Side-chain replacements in an antibody Fv against a Myxococcus HicB antitoxin

The target was a type II toxin-antitoxin system HicB family antitoxin from Myxococcus, possibly a single domain of it: MSCRRLSLIYSSKRTSSGWRVSITADGLAPVSEEAPTSDEAKTAAYASLQRLVDESEARGRPIRIEDYAVQTQFDPEEVFQ

The starting Fv, with heavy (HC) and light (LC) chains each numbered sequentially: VH: QVQLVQSGAEVKKPGSSVKVSCKASGGSISDSIISWVRQAPGQGLEWMGWIIRFFKKKNYAQKFQGRVIITADESSNTAYMELNSLKSEDTAVYYCAKIANVKDDDDDDDDFKIFVIWGQGTMVTVSS VL: DIVLTQTPLSLPVSLGDQASISCRSSQSLVDDDGDTNLHWYLQKPGQSPKLLIYKVSNRYSGVPDRFSGSGSGTDFTLKISRVEAEDLGVYFCSQIDEDNRITFGAGTKLELK

Predicted complex (target, then binder):
Amino acid sequence: MSCRRLSLIYSSKRTSSGWRVSITADGLAPVSEEAPTSDEAKTAAYASLQRLVDESEARGRPIRIEDYAVQTQFDPEEVFQ
Amino acid sequence: QVQLVQSGAEVKKPGSSVKVSCKASGGSISDSIISWVRQAPGQGLEWMGWIIRFFKKKNYAQKFQGRVIITADESSNTAYMELNSLKSEDTAVYYCAKIANVKDDDDDDDDFKIFVIWGQGTMVTVSS
Amino acid sequence: DIVLTQTPLSLPVSLGDQASISCRSSQSLVDDDGDTNLHWYLQKPGQSPKLLIYKVSNRYSGVPDRFSGSGSGTDFTLKISRVEAEDLGVYFCSQIDEDNRITFGAGTKLELK
Repeated sequence: MSCRRLSLIYSSKRTSSGWRVSITADGLAPVSEEAPTSDEAKTAAYASLQRLVDESEARGRPIRIEDYAVQTQFDPEEVFQ
Repeated sequence: QVQLVQSGAEVKKPGSSVKVSCKASGGSISDSIISWVRQAPGQGLEWMGWIIRFFKKKNYAQKFQGRVIITADESSNTAYMELNSLKSEDTAVYYCAKIANVKDDDDDDDDFKIFVIWGQGTMVTVSS
Repeated sequence: DIVLTQTPLSLPVSLGDQASISCRSSQSLVDDDGDTNLHWYLQKPGQSPKLLIYKVSNRYSGVPDRFSGSGSGTDFTLKISRVEAEDLGVYFCSQIDEDNRITFGAGTKLELK
């Protein structure tokens, strides 16, 4: 049995009032950001992720996002419009 | 809607390098999987590699490992593909394309990956 | 590692004919969620490829219902019930796996007799 890679799931979904971008990453608290536009929600989510990474490093547990297996998931409206 | 516009055609000598740009407009591509695919004249499509800038992730097809460098610049919203040590068989149209992993909000088990948006292509001719 | 084999490589037709294009995978394309991730694209002369059918049988937005896809496991078929001039070009199947590794079929050129 091989060691399982660290996993990160990035999700962008349309909501009734705008957009929600979520990031779930092993060893970090979940991120969920909402904004009126997709780009604003994405920017906020990335900033929140960076803050969590910086906080983990400050606690002596450095995180390298490039080591994660990353999956991205997009709302059909963003893809099929 | 995001659109991908590529740099113009290039003529290169064997042994040189080419760097093709792929500029996005209408939205950021930083969280997108941007893939590079080439097509030799009269031939099929050949995947070269992809990048996701947000997460600093890259993957190269085995055939191109060591010769291809894929990068992206967030400030210009542009992805790049550089192919080194060019040979005549590298003559092809080079495409950038966005891969989407679509997930239906009502069905967490219904996701899939497709090529949705393609650049117009960049002809690279390698002639001796 | 996945190989997609298309047949025929060239398909001469008259307008109004039915057309059938085969794609065979070297291994199952069913993912962990039970979805079969086999897609069809059309590349018209001088253009970039465009999505036609996703997940075996689902027509992309704006694709006429004369196009249909079918198949399961490793054997897949694209059918055109009545070929029109705008349908001419190269059709290829494609898959993208869970690690975003990508395979294309060699393509089938749909052309006038």

All structures and binding effects here came from computation rather than measurement.

The first mutant carried LC Y54V, at a framework tyrosine that rested against the target's Phe80. Its predicted interaction with the target roughly matched that of the starting design, which remained the template. Valine made no lasting contact, so the tyrosine's contribution was probably small.

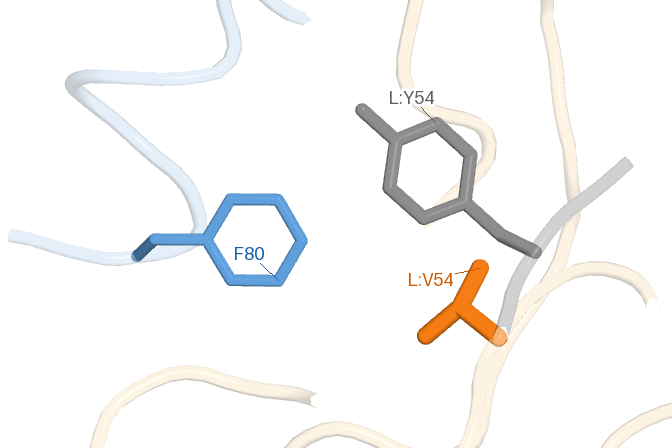
LC Y54V beside Phe80, with the old side chain in gray, the new one in orange and target residues in blue. Each close-up shows one of several predicted models, with close polar atoms joined by dashes; the text goes by what most predictions agree on, which may be fewer bonds.

HC S28T and D31L came together in CDR-H1. HC Ser28 grazed the target's Asp39, while HC Asp31 hydrogen-bonded to Tyr10, formed a salt bridge with Lys42 and lay against Phe74. This mutant underperformed the template in predicted binding and could not be placed reliably on the target. Leucine can make neither of the aspartate's polar bonds, a likely cause, although the replacements were not separated.

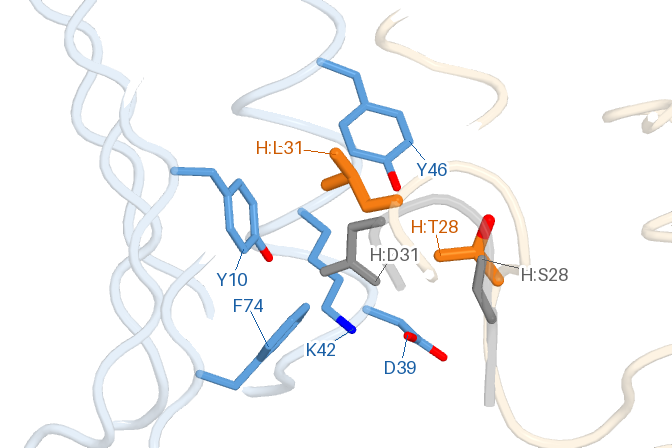
HC D31L and S28T with target Tyr10, Asp39, Lys42, Tyr46 and Phe74.

HC S32L changed a CDR-H1 serine with no stable target contact. It rendered the binder far less potent in the prediction, with no dependable binding geometry. Lost contacts could not explain this; leucine may have been too bulky for the space near the target's Phe74.

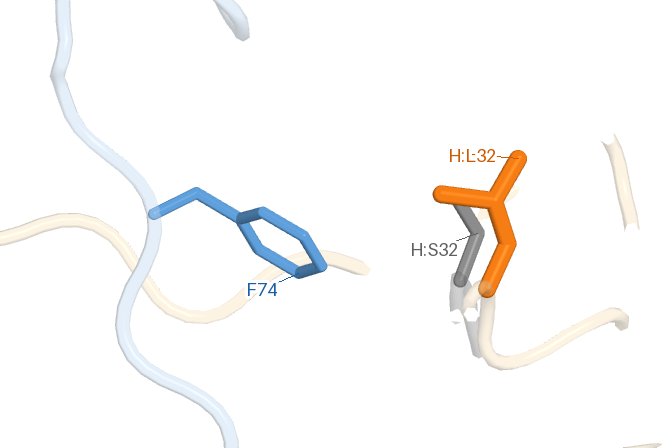
HC S32L near target Phe74.

HC V116D replaced a CDR-H3 valine that packed against the target's Val79. This mutant's computed binding was much weaker than the template's, and its position on the target was uncertain. A carboxylate is costly to shield from water, so it probably suited this nonpolar spot poorly.

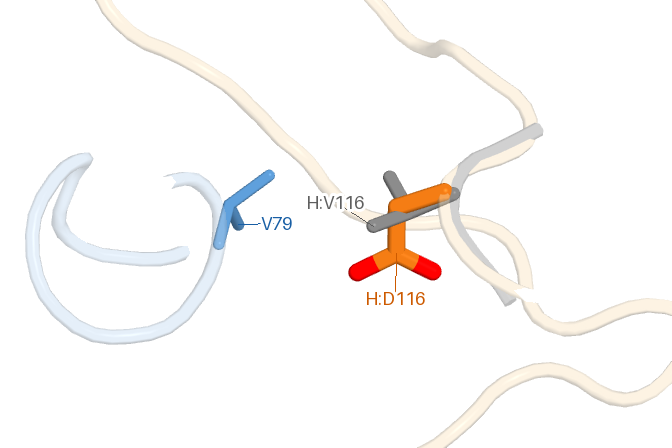
HC V116D near target Val79, with the mutant overlaid on the earlier design's pose.

HC F54G and F55L were combined with LC S61N. In CDR-H2, HC Phe54 touched the target's Tyr10 and Tyr46, and HC Phe55 touched Leu8, Tyr10, Ile65 and Val70; LC Ser61 in CDR-L2 had no steady partner. The binder bearing these was predicted to fall far below the template, and no trustworthy complex emerged. Stripping both rings from a hydrophobic patch was the likeliest cause, though no replacement was isolated.

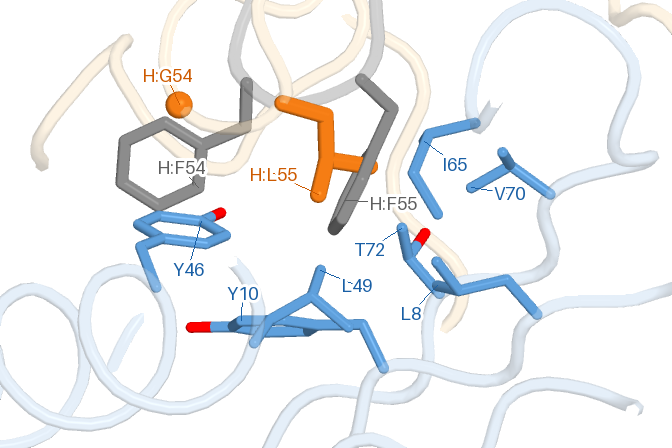
HC F54G and F55L with target residues including Leu8, Tyr10, Tyr46, Ile65 and Val70.

HC F115R in CDR-H3 was paired with LC V30L in CDR-L1, where neither original residue contacted the target consistently. Carrying both, the binder formed a stronger predicted interaction and became the template. HC Arg115 lay against the target's Phe80, as arginine often does with aromatic rings, while LC Leu30 had no steady contact. HC Phe54 also reached the target's Lys42, and LC Asn100 gained a hydrogen bond to its Val70 backbone, though HC Lys103 and LC Tyr60 lost some packing. The arginine looked the more direct contributor but was not tested alone.

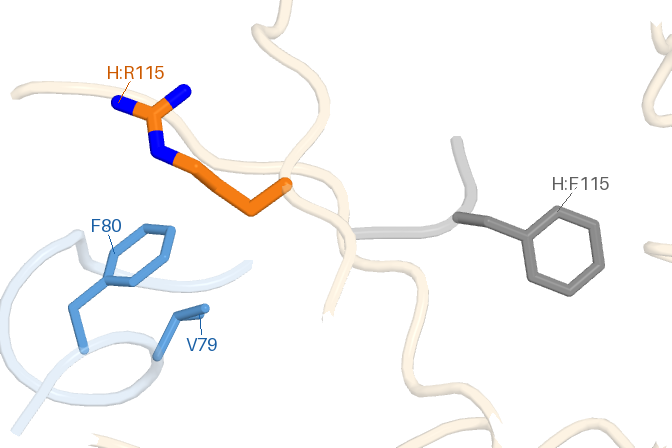
HC F115R with target Val79 and Phe80, the old binder overlaid on the new pose.

LC D99S altered a CDR-L3 aspartate that formed a salt bridge with the target's Arg5. The mutant badly underperformed the template in modelled binding. Serine held no contact, and LC Asn100 lost its bond to the target's Val70 backbone, suggesting that the charge pair helped position this loop.

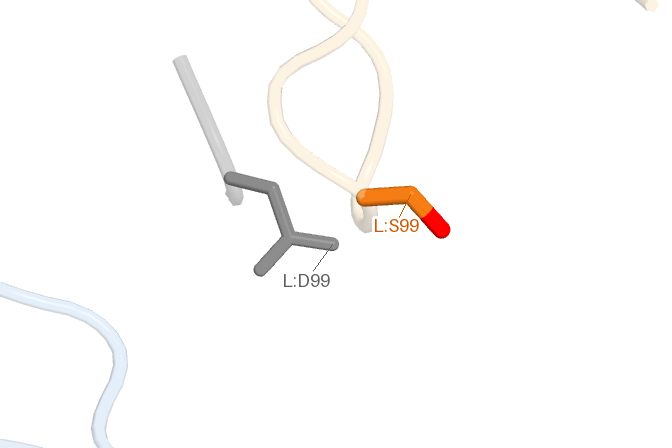
LC D99S, the old binder overlaid on the new pose, with no target residue close enough to draw.

LC D99N replaced the same salt-bridging aspartate with its neutral amide. This rendered the binder much less potent by prediction. Asparagine still hydrogen-bonded to the target's Arg5, so in this template the negative charge apparently mattered more than the shape.

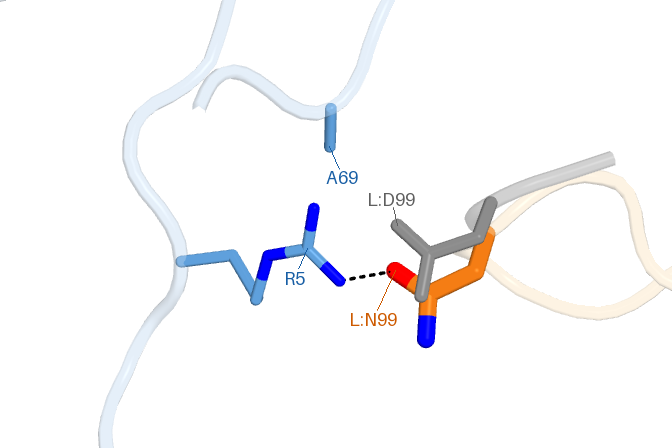
LC D99N with target Arg5 and Ala69.

HC K103F changed a CDR-H3 lysine whose only steady contact was a backbone hydrogen bond with the backbone of the target's Phe74. This mutant's predicted binding was far stronger, and it became the template. The bond survived, and the ring packed against the target's Ser11, Lys13, Gln73 and Phe74. HC Asn101 also settled against the target's Gln73, and LC Glu98 gained a backbone hydrogen bond to its Gln71. The ring probably covered surface that lysine had left unused, while removing a positive charge near the target's Lys13.

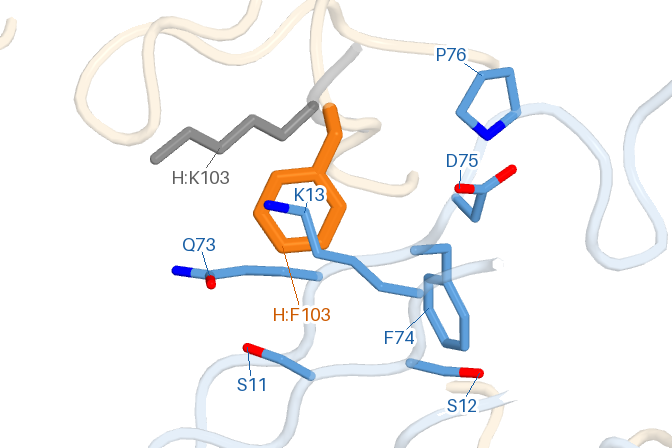
HC K103F with target residues including Ser11, Lys13, Gln73 and Phe74.

HC K56R lengthened a CDR-H2 lysine that only brushed the target's Tyr46. The binder bearing it was predicted to perform like the template, which was kept. Arginine hydrogen-bonded to Tyr46, but HC Lys57 lost its packing on the target's Val70, perhaps cancelling any benefit.

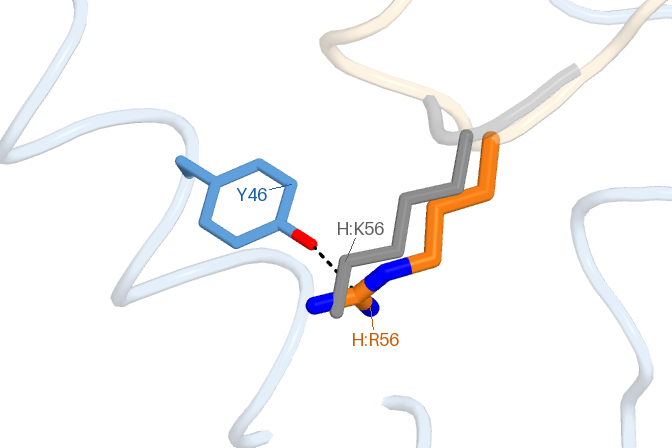
HC K56R beside target Tyr46.

HC D111N, LC D32S and LC E98Y each removed an acid. HC Asp111 in CDR-H3 had no regular contact, LC Asp32 in CDR-L1 skimmed the target's Arg4, and LC Glu98 in CDR-L3 made the backbone bond to its Gln71. With all three, the computed interaction was stronger, and this mutant became the template. LC Tyr98 kept the bond and packed on the target's Arg5 and Ala69, while the other two new residues made no steady contact. HC Lys57 lost some contacts, and LC Asp99 lost its salt bridge. The tyrosine may have compensated at the target's Arg5, though the reduced negative charge could also have helped.

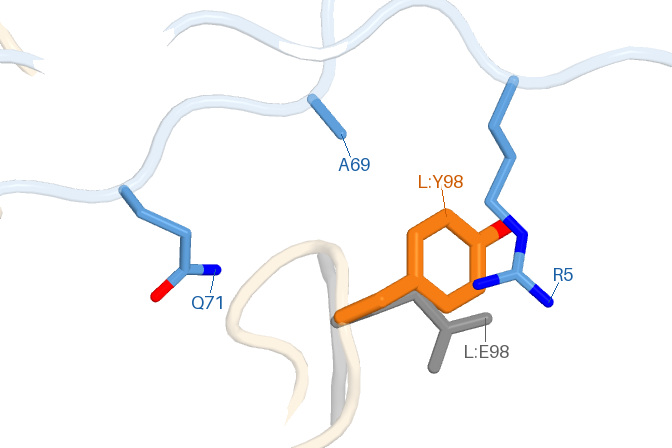
LC E98Y with target Arg5, Ala69 and Gln71.

HC D108A and I117F both fell in CDR-H3, where the aspartate had no fixed partner and the isoleucine just reached the target's Val79. This mutant about matched the template in predicted binding and was not adopted. Alanine stayed out of contact, the phenylalanine packed on Val79, and HC Lys57 regained a hydrogen bond to the target's Glu66 backbone. These additions evidently brought little net benefit.

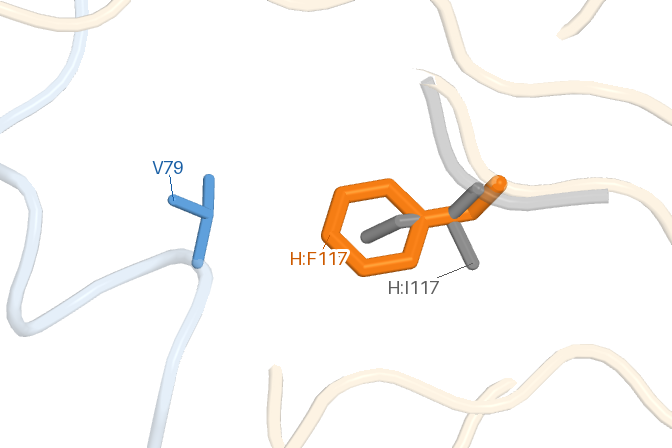
HC I117F beside target Val79.

HC F54K was combined with HC K98L. HC Phe54 lay against the target's Tyr10, Lys42 and Tyr46, and HC Lys98 in CDR-H3 against its Phe74. The pair rendered the binder far less potent in the model. The new lysine retained only the target's Tyr46, the leucine lost Phe74, and neighboring packing shifted. Losing the ring and putting a positive charge near the target's Lys42 may both have hurt, as may the change at HC 98.

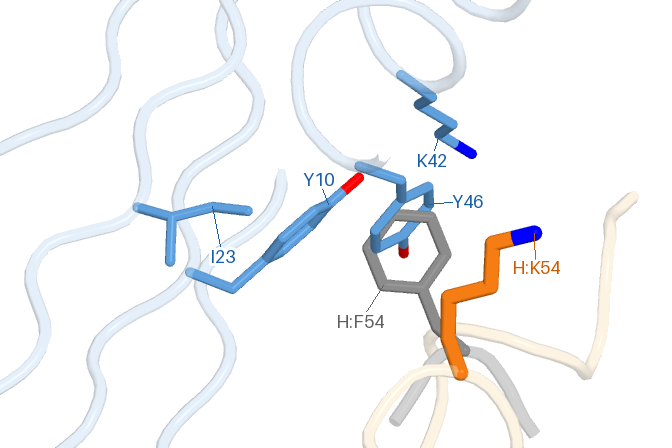
HC F54K with target Tyr10, Ile23, Lys42 and Tyr46.

HC F54D replaced that same ring, alongside LC Y60I at a CDR-L2 tyrosine that grazed the target's Phe80. This mutant's expected binding was weaker than the template's. The aspartate formed a salt bridge with the target's Lys42 and a hydrogen bond to Tyr46, but lost Tyr10, and the isoleucine made no steady contact. HC Phe55 gained the target's Tyr46 but left Ile23 and Leu49. The polar bonds apparently could not repay the lost packing.

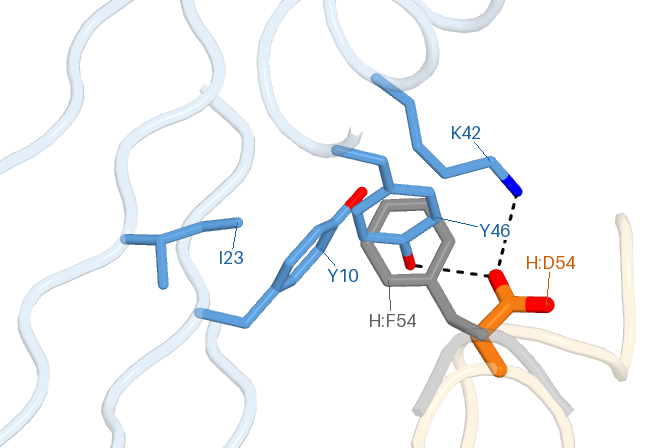
HC F54D with target Tyr10, Ile23, Lys42 and Tyr46.

HC S28P, HC F103L and LC D99N came next. HC Ser28 brushed the target's Lys42, HC Phe103 covered Ser11, Lys13, Gln73 and Phe74, and LC Asp99 now only skimmed Ala69 and Val70. The binder bearing them underperformed the template in the prediction. Proline and asparagine stayed marginal, while leucine kept the backbone bond but lost the target's Ser11 and Gln73. That smaller footprint was a plausible cause, though it was not isolated.

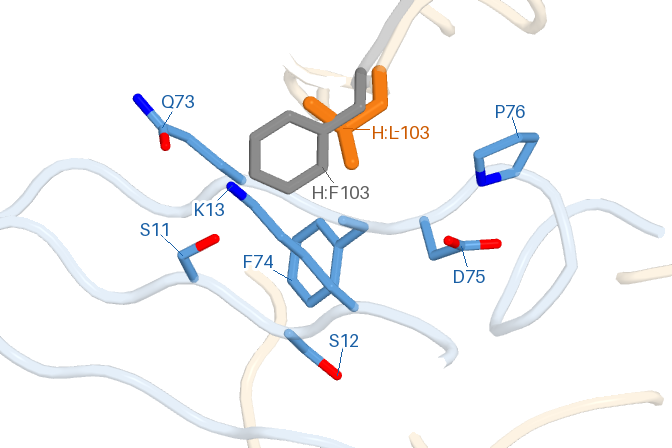
HC F103L with target residues including Ser11, Lys13, Gln73 and Phe74.

HC K57L and LC N100L each replaced a residue that hydrogen-bonded to the target's backbone. HC Lys57 in CDR-H2 bonded to Tyr68 and lay along Glu66, and LC Asn100 in CDR-L3 bonded to Val70. Carrying both leucines, the binder formed a weaker predicted interaction than the template. HC Leu57 packed on the target's Ile65 and Glu66, LC Leu100 hardly reached Val70, and LC Asp99 recovered its bridge to Arg5. Both backbone bonds were gone, probably because a leucine side chain has no donor to offer.

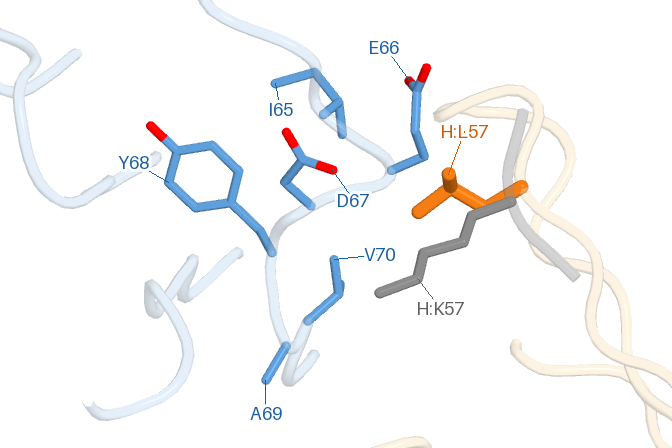
HC K57L with target residues including Ile65, Glu66, Tyr68 and Val70.

HC S32T, at a serine just touching the target's Phe74, was paired with HC F103L, at the ring spanning its Ser11, Lys13, Gln73 and Phe74. This mutant underperformed the template in computed binding. Threonine packed on the target's Phe74, but leucine again gave up Ser11 and Gln73, and HC Ile33 left Thr72. The repeated pattern suggested that leucine was a poor substitute for the ring, though threonine may have shared the blame.

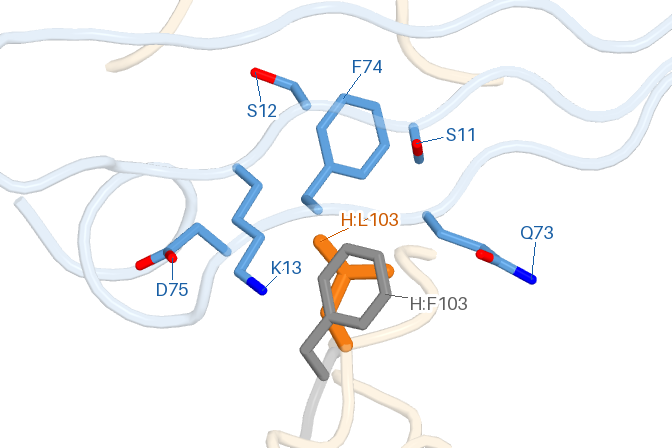
HC F103L, from the mutant with HC S32T, near target Ser11, Lys13, Gln73 and Phe74.

HC F103I changed the same ring, while LC N100D changed the asparagine bonded to the target's Val70 backbone. Together they rendered the binder far less potent by prediction. Isoleucine kept most of the ring's contacts but lost the target's Ser11. Aspartate, which cannot donate the asparagine's hydrogen bond, paired with the target's Arg5 instead. LC Tyr98 came off that arginine and HC Lys57 sat close to its like charge, so the new salt bridge may have disturbed more than it added.

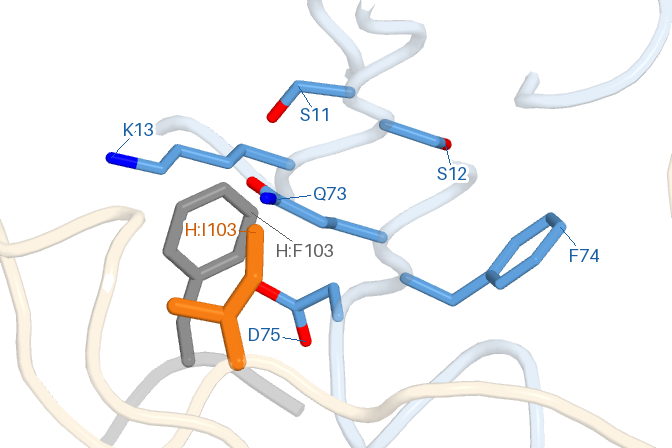
HC F103I with target residues including Ser11, Lys13, Gln73 and Phe74.

The best design carried HC K103F, D111N and F115R with LC V30L, D32S and E98Y. It was predicted to bind far better than the starting Fv, with a confidently modelled interface.

Its sequence was: VH: QVQLVQSGAEVKKPGSSVKVSCKASGGSISDSIISWVRQAPGQGLEWMGWIIRFFKKKNYAQKFQGRVIITADESSNTAYMELNSLKSEDTAVYYCAKIANVFDDDDDDDNFKIRVIWGQGTMVTVSS VL: DIVLTQTPLSLPVSLGDQASISCRSSQSLLDSDGDTNLHWYLQKPGQSPKLLIYKVSNRYSGVPDRFSGSGSGTDFTLKISRVEAEDLGVYFCSQIDYDNRITFGAGTKLELK

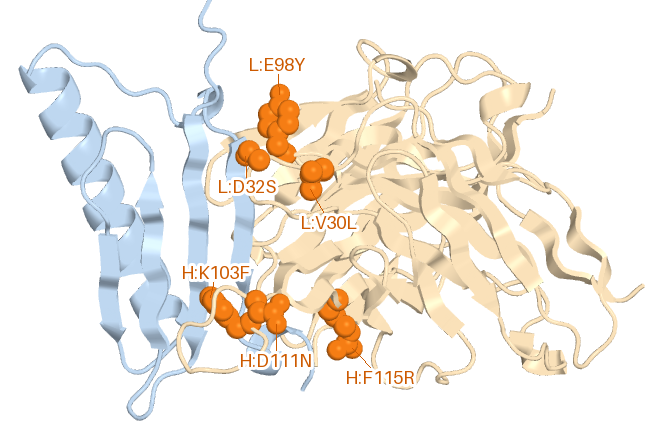
The final complex, with the target pale blue, the binder pale orange and side chains differing from the start as orange spheres.

Overall, the predictions favored aromatic rings at HC 54 and 55, over the target's patch around Leu8, Tyr10, Tyr46 and Ile65, and at HC 103, beside its Ser11, Lys13, Gln73 and Phe74. The last had the clearest support from a single replacement. They also favored hydrogen bonds to the target's backbone between Tyr68 and Phe74, through HC Lys57, HC Asn101, LC Asn100 and the main chain of HC 103. With less direct evidence, they favored aspartate at HC 31 for the target's Tyr10 and Lys42, arginine at HC 115 against Val79 and Phe80, and tyrosine at LC 98 against Arg5. An acid at LC 99 mattered while it paired with that arginine.

The predictions argued against bulk at HC 32, an acid at HC 116, aliphatic or charged substitutes for the key rings, and trading hydrogen bonds to the target's backbone for extra packing or a new salt bridge.